The target is an archaeal pyrrolidone-carboxylate peptidase: MKVILLTGFEPFGGSHINPSIEACKPLDGKEYNGYKVKVVEIPLRFDEVRSRLIKAIEVTKPSAVLSTGQAGSSMIRLERVAINVADARIAYNCGKHPVDEPIVEGGPVAYFSNLPLRNMLAAIEEEKIPVAISNSAGTFGCNHIFYDLMHYLKESDLRVPGGFIHVPSLPEQVMKKKGPSMSLGQIVKALDTAVKIIAESL

The starting binder is a 118-residue nanobody: EVQLQESGGGLVQAGGSLRLSCAASGSTSGINLMGWYRQAPGKQREVVAVIDRDGIAAYVDSVKGRFTISRDNAKNTVYLQMNSLKPEDTAVYYCNVLIFGAKLRNEWGKGTLVTVSS

Predicted structure:
């Protein structure tokens, strides 16, 4: 059966939960338009993200890839563009602290998602879930995996569409710090809807 | 430029074991992933196992628990320990290295034949 690869980040640091992987898990093994979802957890580490993503793609041989990560927003964010910049406010777990460095030396300055963003946007809006197309995924871990994904897909001649969705924090994560959040149920429904649209576009 | 030298293939009875080796030489500093792929007669080449620089491996389901990939970074060598071999494991096994740069490069070995008799 043909596969859609869906990735989320594992918990890291002092955190015991990451909404991106938690929202992906209920979709594992589901079928959409003849495609089966395979969920893979990716560590949020500079020196592991690239290799873990490539290993997942090589083992699952997907027809499309949707990566996800957490952002401090009240909306589902459909990311339009990954940029070739690593500019981290703090060092990664491996001790590396890139500042205005390229993710891929000599690579293109940017990649656009080639997922059907407008159809995804419309479908998620129909479910009454806050969603927007975002024009910046930042310059830290999430943008890093998004850029590595698109660079790998384009350079490997796989003709596999890929993209990135940022999901909000869960309410339990913002109880003390008072930030924006979205229920896990809404995040799962947004990803379910996104994957359905992706499968229909293949 | 990277050159790959494979060894360790051969004929083995079902239930037996083989160990494949592949040494990489040349411009090896950029190698991100090393792996083993196989191609049975009349079939497409498929992944068997891949391993990153830190030794973290991934396997296709059909070999999980029976095959172990490992790598020696000092020697730029990747190994595939194949245990509990089955006739359906019969294939030409190819070593692969991936170099992730401005251009993505895959380098392939010439292959080594593994035949598992019943």
């Amino acid at each position: 059966m043909k596969v859609i690869l869906l990735t989320g980040f594992e918990p890291f640091g002092g955190s015991h939960i990451n909404p991106s992987i938690e929202a992906c898990k209920p979709l594992d093994g589901k079928e959409y338009n003849g495609y089966k979802v395979k969920v893979v957890e990716i560590p949020l580490r500079f020196d592991e993200v690239r290799s873990r993503l490539i290993k997942a793609i090589e083992v699952t041989k997907p027809s499309a890839v949707l990566s996800t990560g957490q952002a401090g927003s009240s909306m589902i964010r459909l990311e339009r563009v990954a940029i070739n910049v690593a500019d981290a406010r703090i060092a990664y777990n491996c001790g590396k602290h890139p500042v205005d460095e390229p993710i891929v030396e000599g690579g293109p300055v940017a990649y656009f998602s080639n997922l059907p963003l407008r159809n995804m946007l419309a479908a998620i809006e129909e479910e009454k879930i806050p969603v927007a197309i975002s024009n910046s995924a930042g310059t830290f871990g999430c943008n890093h995996i998004f850029y590595d994904l698109m660079h790998y897909l384009k350079e490997s001649d796989l003709r596999v569409p890929g993209g990135f969705i940022h999901v909000p924090s869960l309410p339990e994560q913002v109880m003390k710090k008072k930030g924006p959040s979205m229920s896990l149920g809404q995040i799962v429904k947004a990803l379910d809807t996104a994957v359905k649209i992706i499968a229909e576009s293949l | 430029e990277v050159q790959l030298q494979e060894s360790g293939g051969g004929l083995v009875q079902a239930g037996g074991s083989l160990r494949l080796s592949c040494a990489a030489s040349g411009s090896t500093s950029g190698i991100n992933l090393m792996g083993w792929y196989r191609q049975a007669p009349g079939k497409q080449r498929e992944v068997v196992a891949v391993i990153d620089r830190d030794g973290i491996a991934a396997y296709v389901d059909s070999v999980k628990g029976r095959f172990t990939i490992s790598r020696d970074n000092a020697k730029n060598t990747v190994y595939l320990q194949m245990n509990s071999l089955k006739p359906e494991d019969t294939a030409v096994y190819y070593c692969n290295v991936l170099i992730f740069g401005a251009k993505l490069r895959n380098e392939w070995g010439k292959g080594t034949l593994v035949t598992v008799s019943s």

The site is mostly helical. One target stretch, Asp47 to Lys61, presents Ile54 among charged residues such as Lys55 and Glu58 and meets all three binder CDRs and the framework. CDR3 also reaches the target's Asp148 to Ser156 and its Val104 to Gly107 loop. Numbering is sequential along each chain and follows no antibody scheme.

All structures and binding outcomes here are computed, not measured. Each variant edits the binder and is compared with the parent sequence, the best design so far.

## Positions 32 and 101

Changing asparagine 32 to aspartate and glycine 101 to tyrosine sharply reduces predicted binding, and the parent sequence stays. In the parent, CDR1's Asn32 grazes target Arg50, while CDR3's Gly101 hydrogen-bonds through its backbone to target His151. The variant has no reliable pose. A ring may crowd this close backbone approach, though either edit could be responsible.

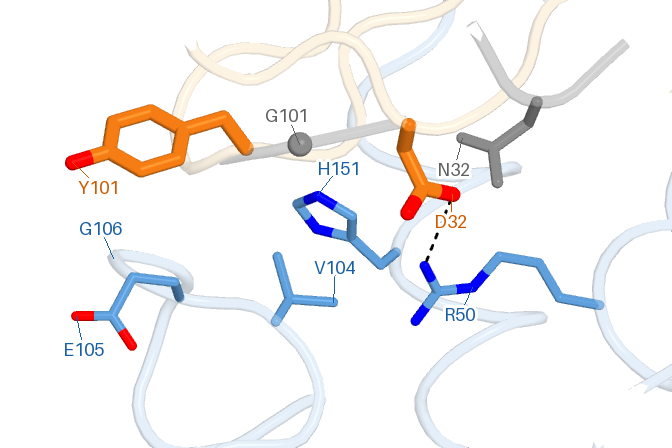
Glycine 101 to tyrosine and asparagine 32 to aspartate near target Arg50 and His151, with old side chains gray, new ones orange and target residues blue. Dashes in these pictures mark polar contacts in a single prediction; the text follows the consensus of the predictions, so the two can differ.

## Positions 58 and 100

With alanine 58 to aspartate and phenylalanine 100 to tryptophan, predicted binding is improved, and both edits carry forward. CDR3's Trp100 meets the same target residues as phenylalanine: Arg50, Ile54, Val104, Asp148, His151 and Tyr152. Its larger ring may fill this pocket better. CDR2's Asp58 still rests against target Lys55, now with a complementary charge, while binder Leu104 loses contact with target Ser156. The edits' contributions cannot be separated.

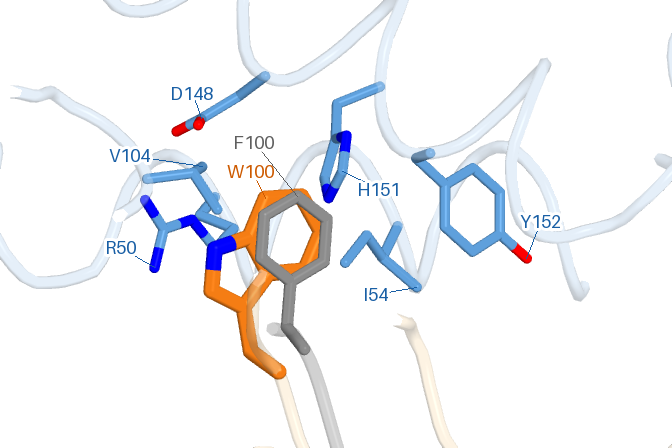
Phenylalanine 100 to tryptophan among target Arg50, Ile54, Val104, Asp148, His151 and Tyr152.

## Positions 50 and 104

The variant with valine 50 to serine and leucine 104 to serine is expected to be a much weaker binder and is dropped. In the parent, CDR2's Val50 touches target Lys55. CDR3's Leu104 lies against target Tyr152 and Glu155, with a backbone hydrogen bond to the latter. Both serines remove nonpolar surface, which may explain why no convincing complex emerges.

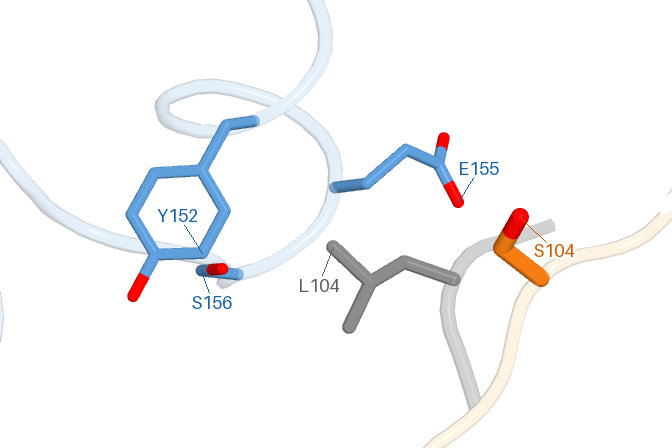
Leucine 104 to serine, overlaid on the parent's pose, beside target Tyr152, Glu155 and Ser156.

## Positions 56 and 104

Together, isoleucine 56 to aspartate and leucine 104 to arginine are expected to reduce affinity greatly, so neither is kept. The parent's Ile56, in CDR2, makes a backbone hydrogen bond to target Lys55, and its Leu104 covers target Tyr152. Although each new charge has an opposite charge nearby, the binder's placement becomes uncertain. Burying charges may cost more than pairing them returns.

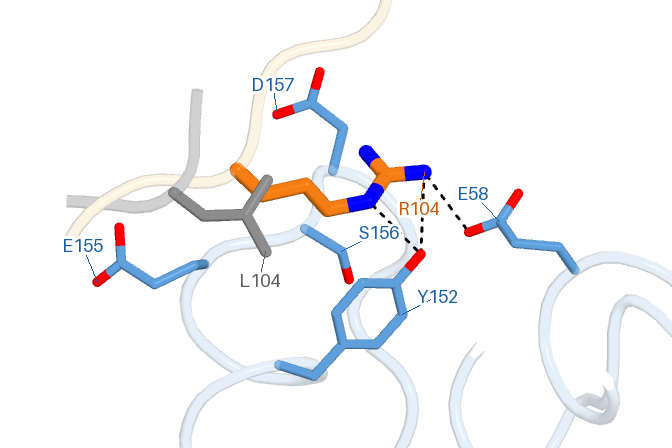
Leucine 104 to arginine near target Glu58, Tyr152, Glu155 and Asp157.

## Positions 52 and 101

Editing aspartate 52 to asparagine and glycine 101 to alanine gives a variant that is inferior by the score, and the parent sequence stands. Binder Ala101 preserves the backbone bond to target His151. CDR2's Asn52, however, trades a salt bridge with target Lys55 for a hydrogen bond to the backbone of target Asp47. Other contacts shift, and framework Tyr37 loses its bond to target Glu58. The missing charge is a plausible cause, but it is not tested alone.

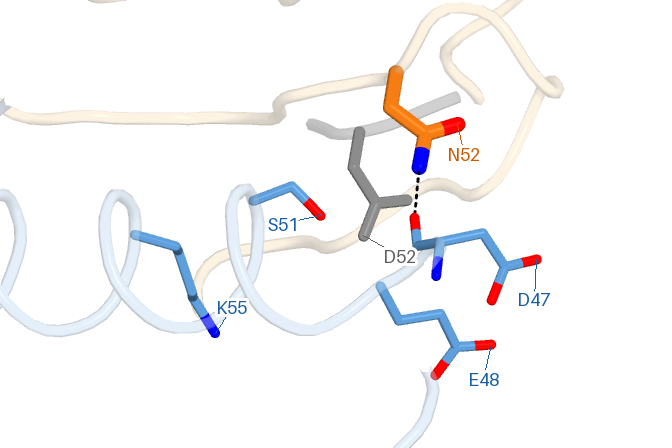
Aspartate 52 to asparagine with target Asp47, Glu48, Ser51 and Lys55.

## Positions 33 and 98

Predicted binding is greatly reduced by leucine 33 to phenylalanine with leucine 98 to glutamate, and the pair is discarded. Both parent leucines contact target Ile54, and CDR1's Leu33 also meets target Ser51 and Lys55. No dependable pose remains. Phenylalanine may be too bulky here, and a carboxylate at CDR3 position 98 is a poor partner for isoleucine.

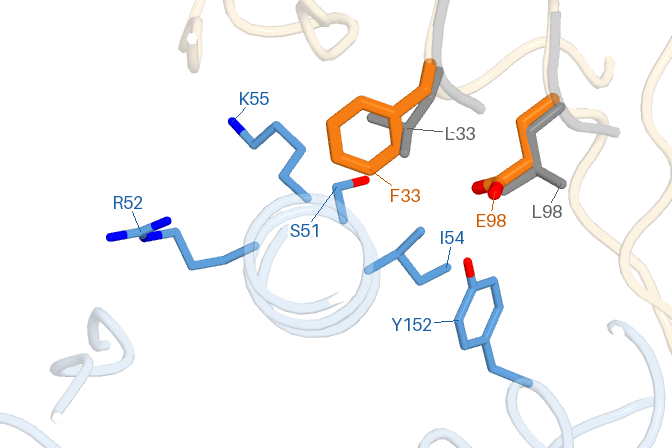
Leucine 33 to phenylalanine and leucine 98 to glutamate, overlaid on the parent's pose, near target Ile54, Lys55 and Tyr152.

## Positions 98 and 103

Leucine 98 to phenylalanine plus lysine 103 to isoleucine is expected to make a weaker binder, leaving the parent sequence in place. Binder Phe98 keeps target Ile54 and adds Tyr152. CDR3's Ile103 lacks even lysine's slight contact with target Glu155, and binder Asp52 stops packing against target Lys55. Losing a positive charge near Glu155 may outweigh the added ring contact, though the contacts leave the cause open.

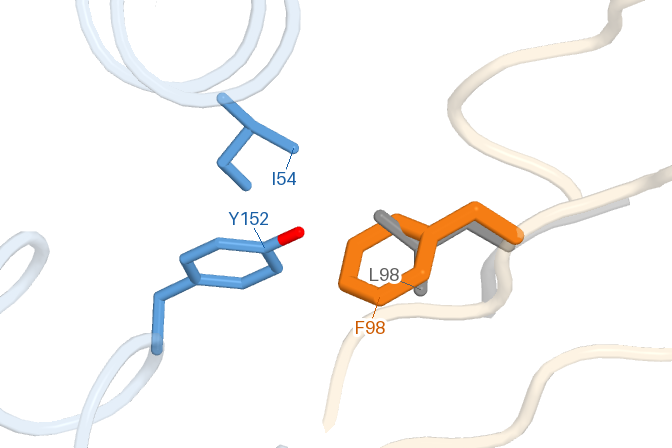
Leucine 98 to phenylalanine beside target Ile54 and Tyr152.

## Positions 58 and 101

Aspartate 58 to glycine, combined with glycine 101 to glutamate, is far inferior by the score and is set aside. The parent's contacts from these positions, to target Lys55 and His151 respectively, give way to an unresolved pose. Gly58 offers the lysine no side chain, and Glu101 may crowd the histidine.

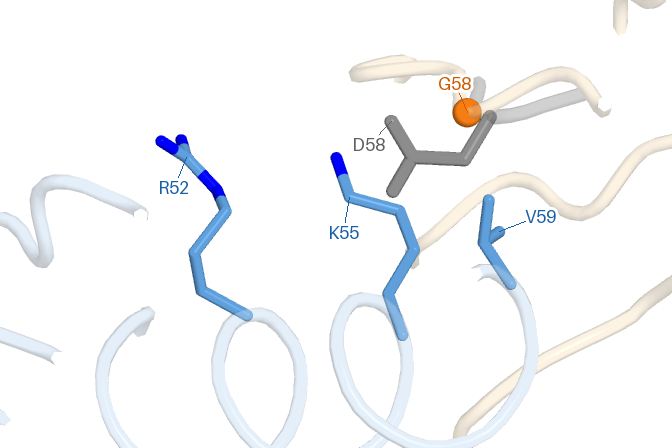
Aspartate 58 to glycine near target Arg52, Lys55 and Val59.

## Positions 103 and 106

The edits lysine 103 to arginine and asparagine 106 to arginine are expected to enhance affinity, and both enter the parent sequence. Binder Arg103 turns a glancing contact with target Glu155 into a salt bridge. CDR3 position 106, previously without a steady partner, now forms a salt bridge with target Glu58 and a hydrogen bond to target Tyr152. Arginine's reach and broad charged tip probably suit these acids, offsetting binder Asp52's lost packing on target Lys55.

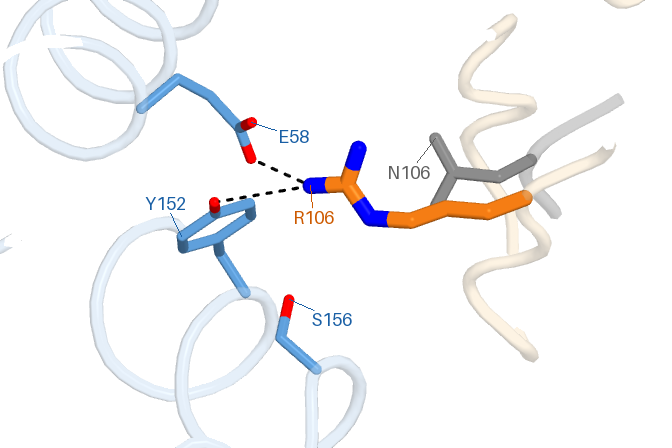
Asparagine 106 to arginine with target Glu58, Tyr152 and Ser156.

## Positions 100 and 103

Tryptophan 100 to glutamine with arginine 103 to histidine strongly reduces predicted binding, so the parent sequence is retained. Binder Gln100 keeps only target Arg50 from the pocket, and neighbouring Gly101 loses its bond to target His151. Binder His103 hydrogen-bonds to target Glu155 in place of the salt bridge. Binder Asp58 gains salt bridges with target Arg52 and Lys55, but these apparently cannot compensate for the losses in CDR3.

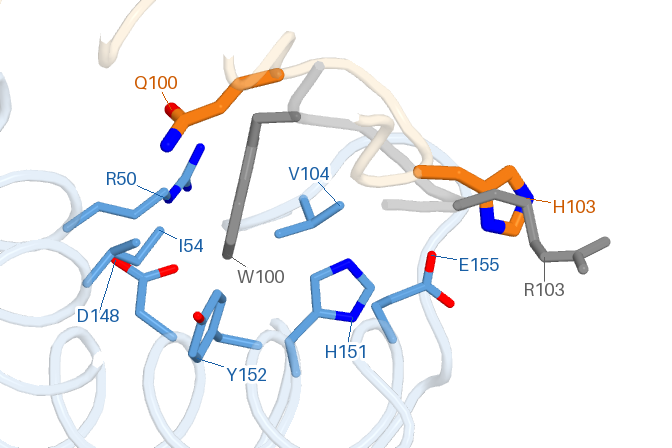
Tryptophan 100 to glutamine and arginine 103 to histidine near target Arg50, Ile54, His151, Tyr152 and Glu155.

## Positions 33 and 50

With leucine 33 to valine and valine 50 to glycine, the design is expected to be a stronger binder and becomes the parent sequence. Binder Val33 contacts target Ile54 as well as Lys55, while Gly50 only brushes target Lys55 and Val59. Binder Asp52 gains packing against target Arg52 and Lys55, and binder Arg53 gains a backbone hydrogen bond to target Ser51. Smaller side chains may let CDR2 settle closer to the helix. Tolerance of glycine here also suggests that the earlier double-serine variant suffered from something other than lost bulk at 50.

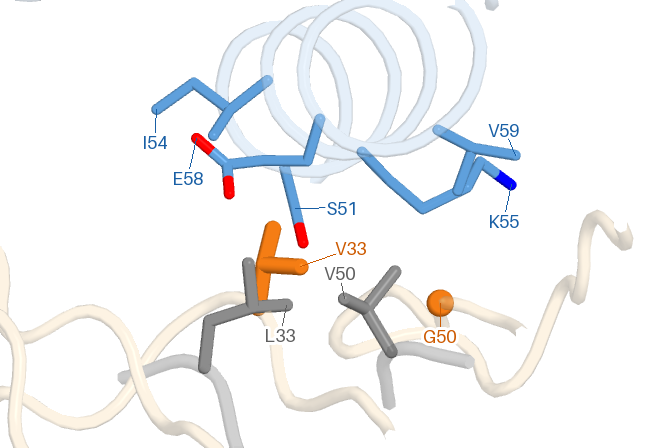
Leucine 33 to valine and valine 50 to glycine near target Ser51, Ile54, Lys55 and Val59.

## Positions 58 and 100 revisited

Reverting aspartate 58 to alanine and tryptophan 100 to phenylalanine greatly reduces predicted binding, and the reversions are rejected. In the current parent, Asp58 forms a salt bridge with target Lys55 and touches target Val59, while Trp100 occupies the pocket. The variant cannot be placed with confidence, although the starting binder has these same residues. The intervening edits may have increased dependence on one or both positions.

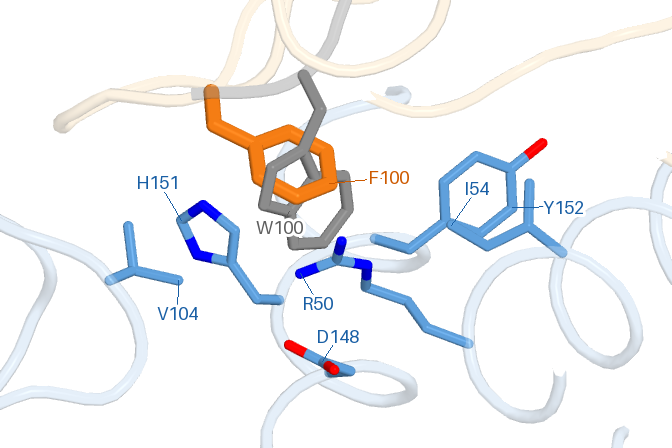
Tryptophan 100 to phenylalanine among target Arg50, Ile54, Val104, Asp148, His151 and Tyr152.

## Positions 33 and 101

Valine 33 to serine with glycine 101 to histidine is expected to give a far weaker binder, and neither edit carries forward. No trustworthy pose is found. Serine would weaken the binder's nonpolar contact with target Ile54 and Lys55, while histidine again puts bulk where the backbone approaches target His151.

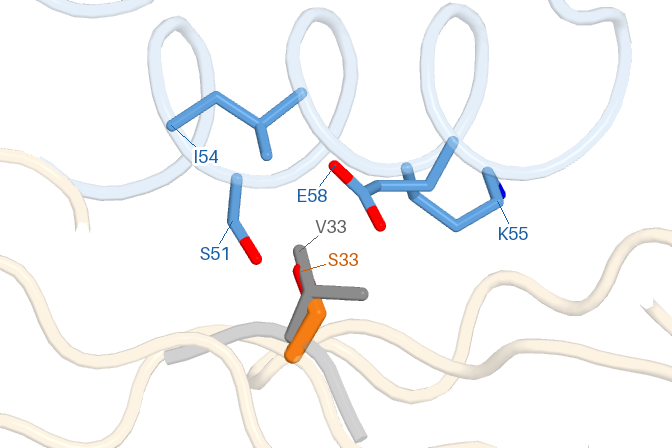
Valine 33 to serine, overlaid on the parent's pose, near target Ser51, Ile54, Lys55 and Glu58.

## Positions 58 and 103

Changing aspartate 58 to methionine and arginine 103 to glutamine is expected to reduce affinity substantially, so the parent sequence stays. Neither neutral replacement can maintain its predecessor's salt bridge, to target Lys55 and Glu155 respectively. Removing both may explain the absence of a well-defined complex.

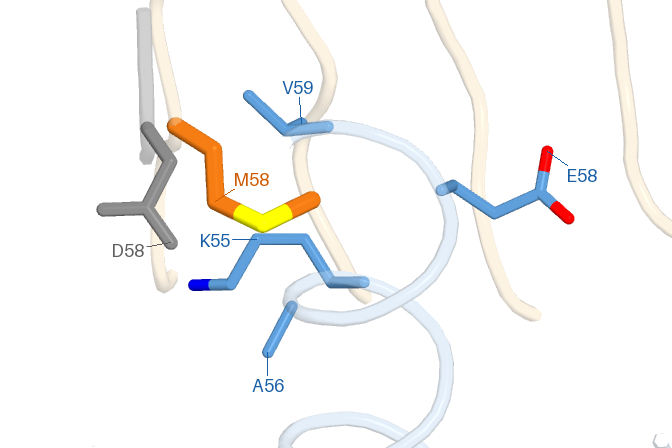
Aspartate 58 to methionine, overlaid on the parent's pose, near target Lys55, Glu58 and Val59.

## Positions 58 and 104

The variant with aspartate 58 to phenylalanine and leucine 104 to glutamate is far inferior by the score and is not adopted. Its binding mode is uncertain. Binder Phe58 cannot form the salt bridge to target Lys55, and Glu104 replaces leucine's packing on target Tyr152 and Glu155 with a charge that Glu155 would probably repel.

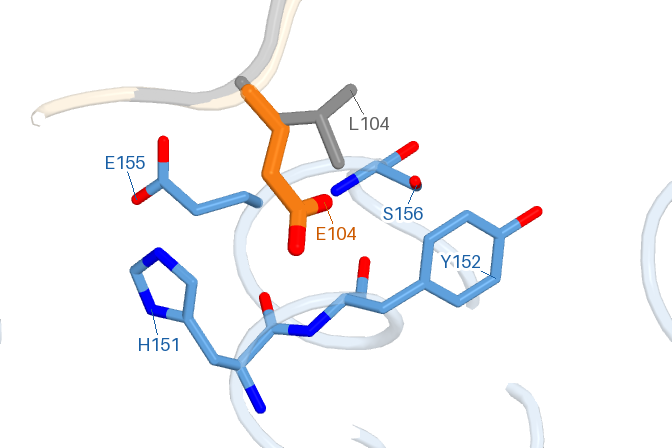
Leucine 104 to glutamate, overlaid on the parent's pose, near target His151, Tyr152, Glu155 and Ser156.

## What the predictions favor

The best design carries Val33, Gly50, Asp58, Trp100, Arg103 and Arg106. Its interface is modelled with confidence, and its predicted binding is much improved over the start.

Its sequence is: EVQLQESGGGLVQAGGSLRLSCAASGSTSGINVMGWYRQAPGKQREVVAGIDRDGIADYVDSVKGRFTISRDNAKNTVYLQMNSLKPEDTAVYYCNVLIWGARLRREWGKGTLVTVSS

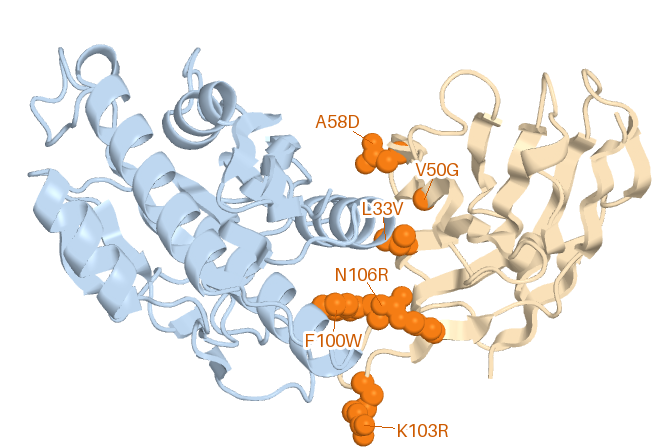
The final complex, with the target pale blue, the binder pale orange and side chains that differ from the start as orange spheres.

The predictions favor a nonpolar core flanked by matched charges, although paired edits leave individual contributions uncertain. In the binder's core, they favor tryptophan at 100 for the pocket around target Ile54, His151 and Tyr152, with aliphatic residues at 33, 98 and 104. Glycine suits 101, whose backbone bonds to target His151, and glycine at 50 works alongside valine at 33. Around this core, they favor binder aspartates at 52 and 58 facing target Lys55, and arginines at 103 and 106 facing target Glu155 and Glu58.

The changes to avoid, judging by the variants with reduced predicted binding, are bulky residues at 101, polar or charged replacements in the nonpolar core, and loss of the charges that pair with target Lys55 and Glu155.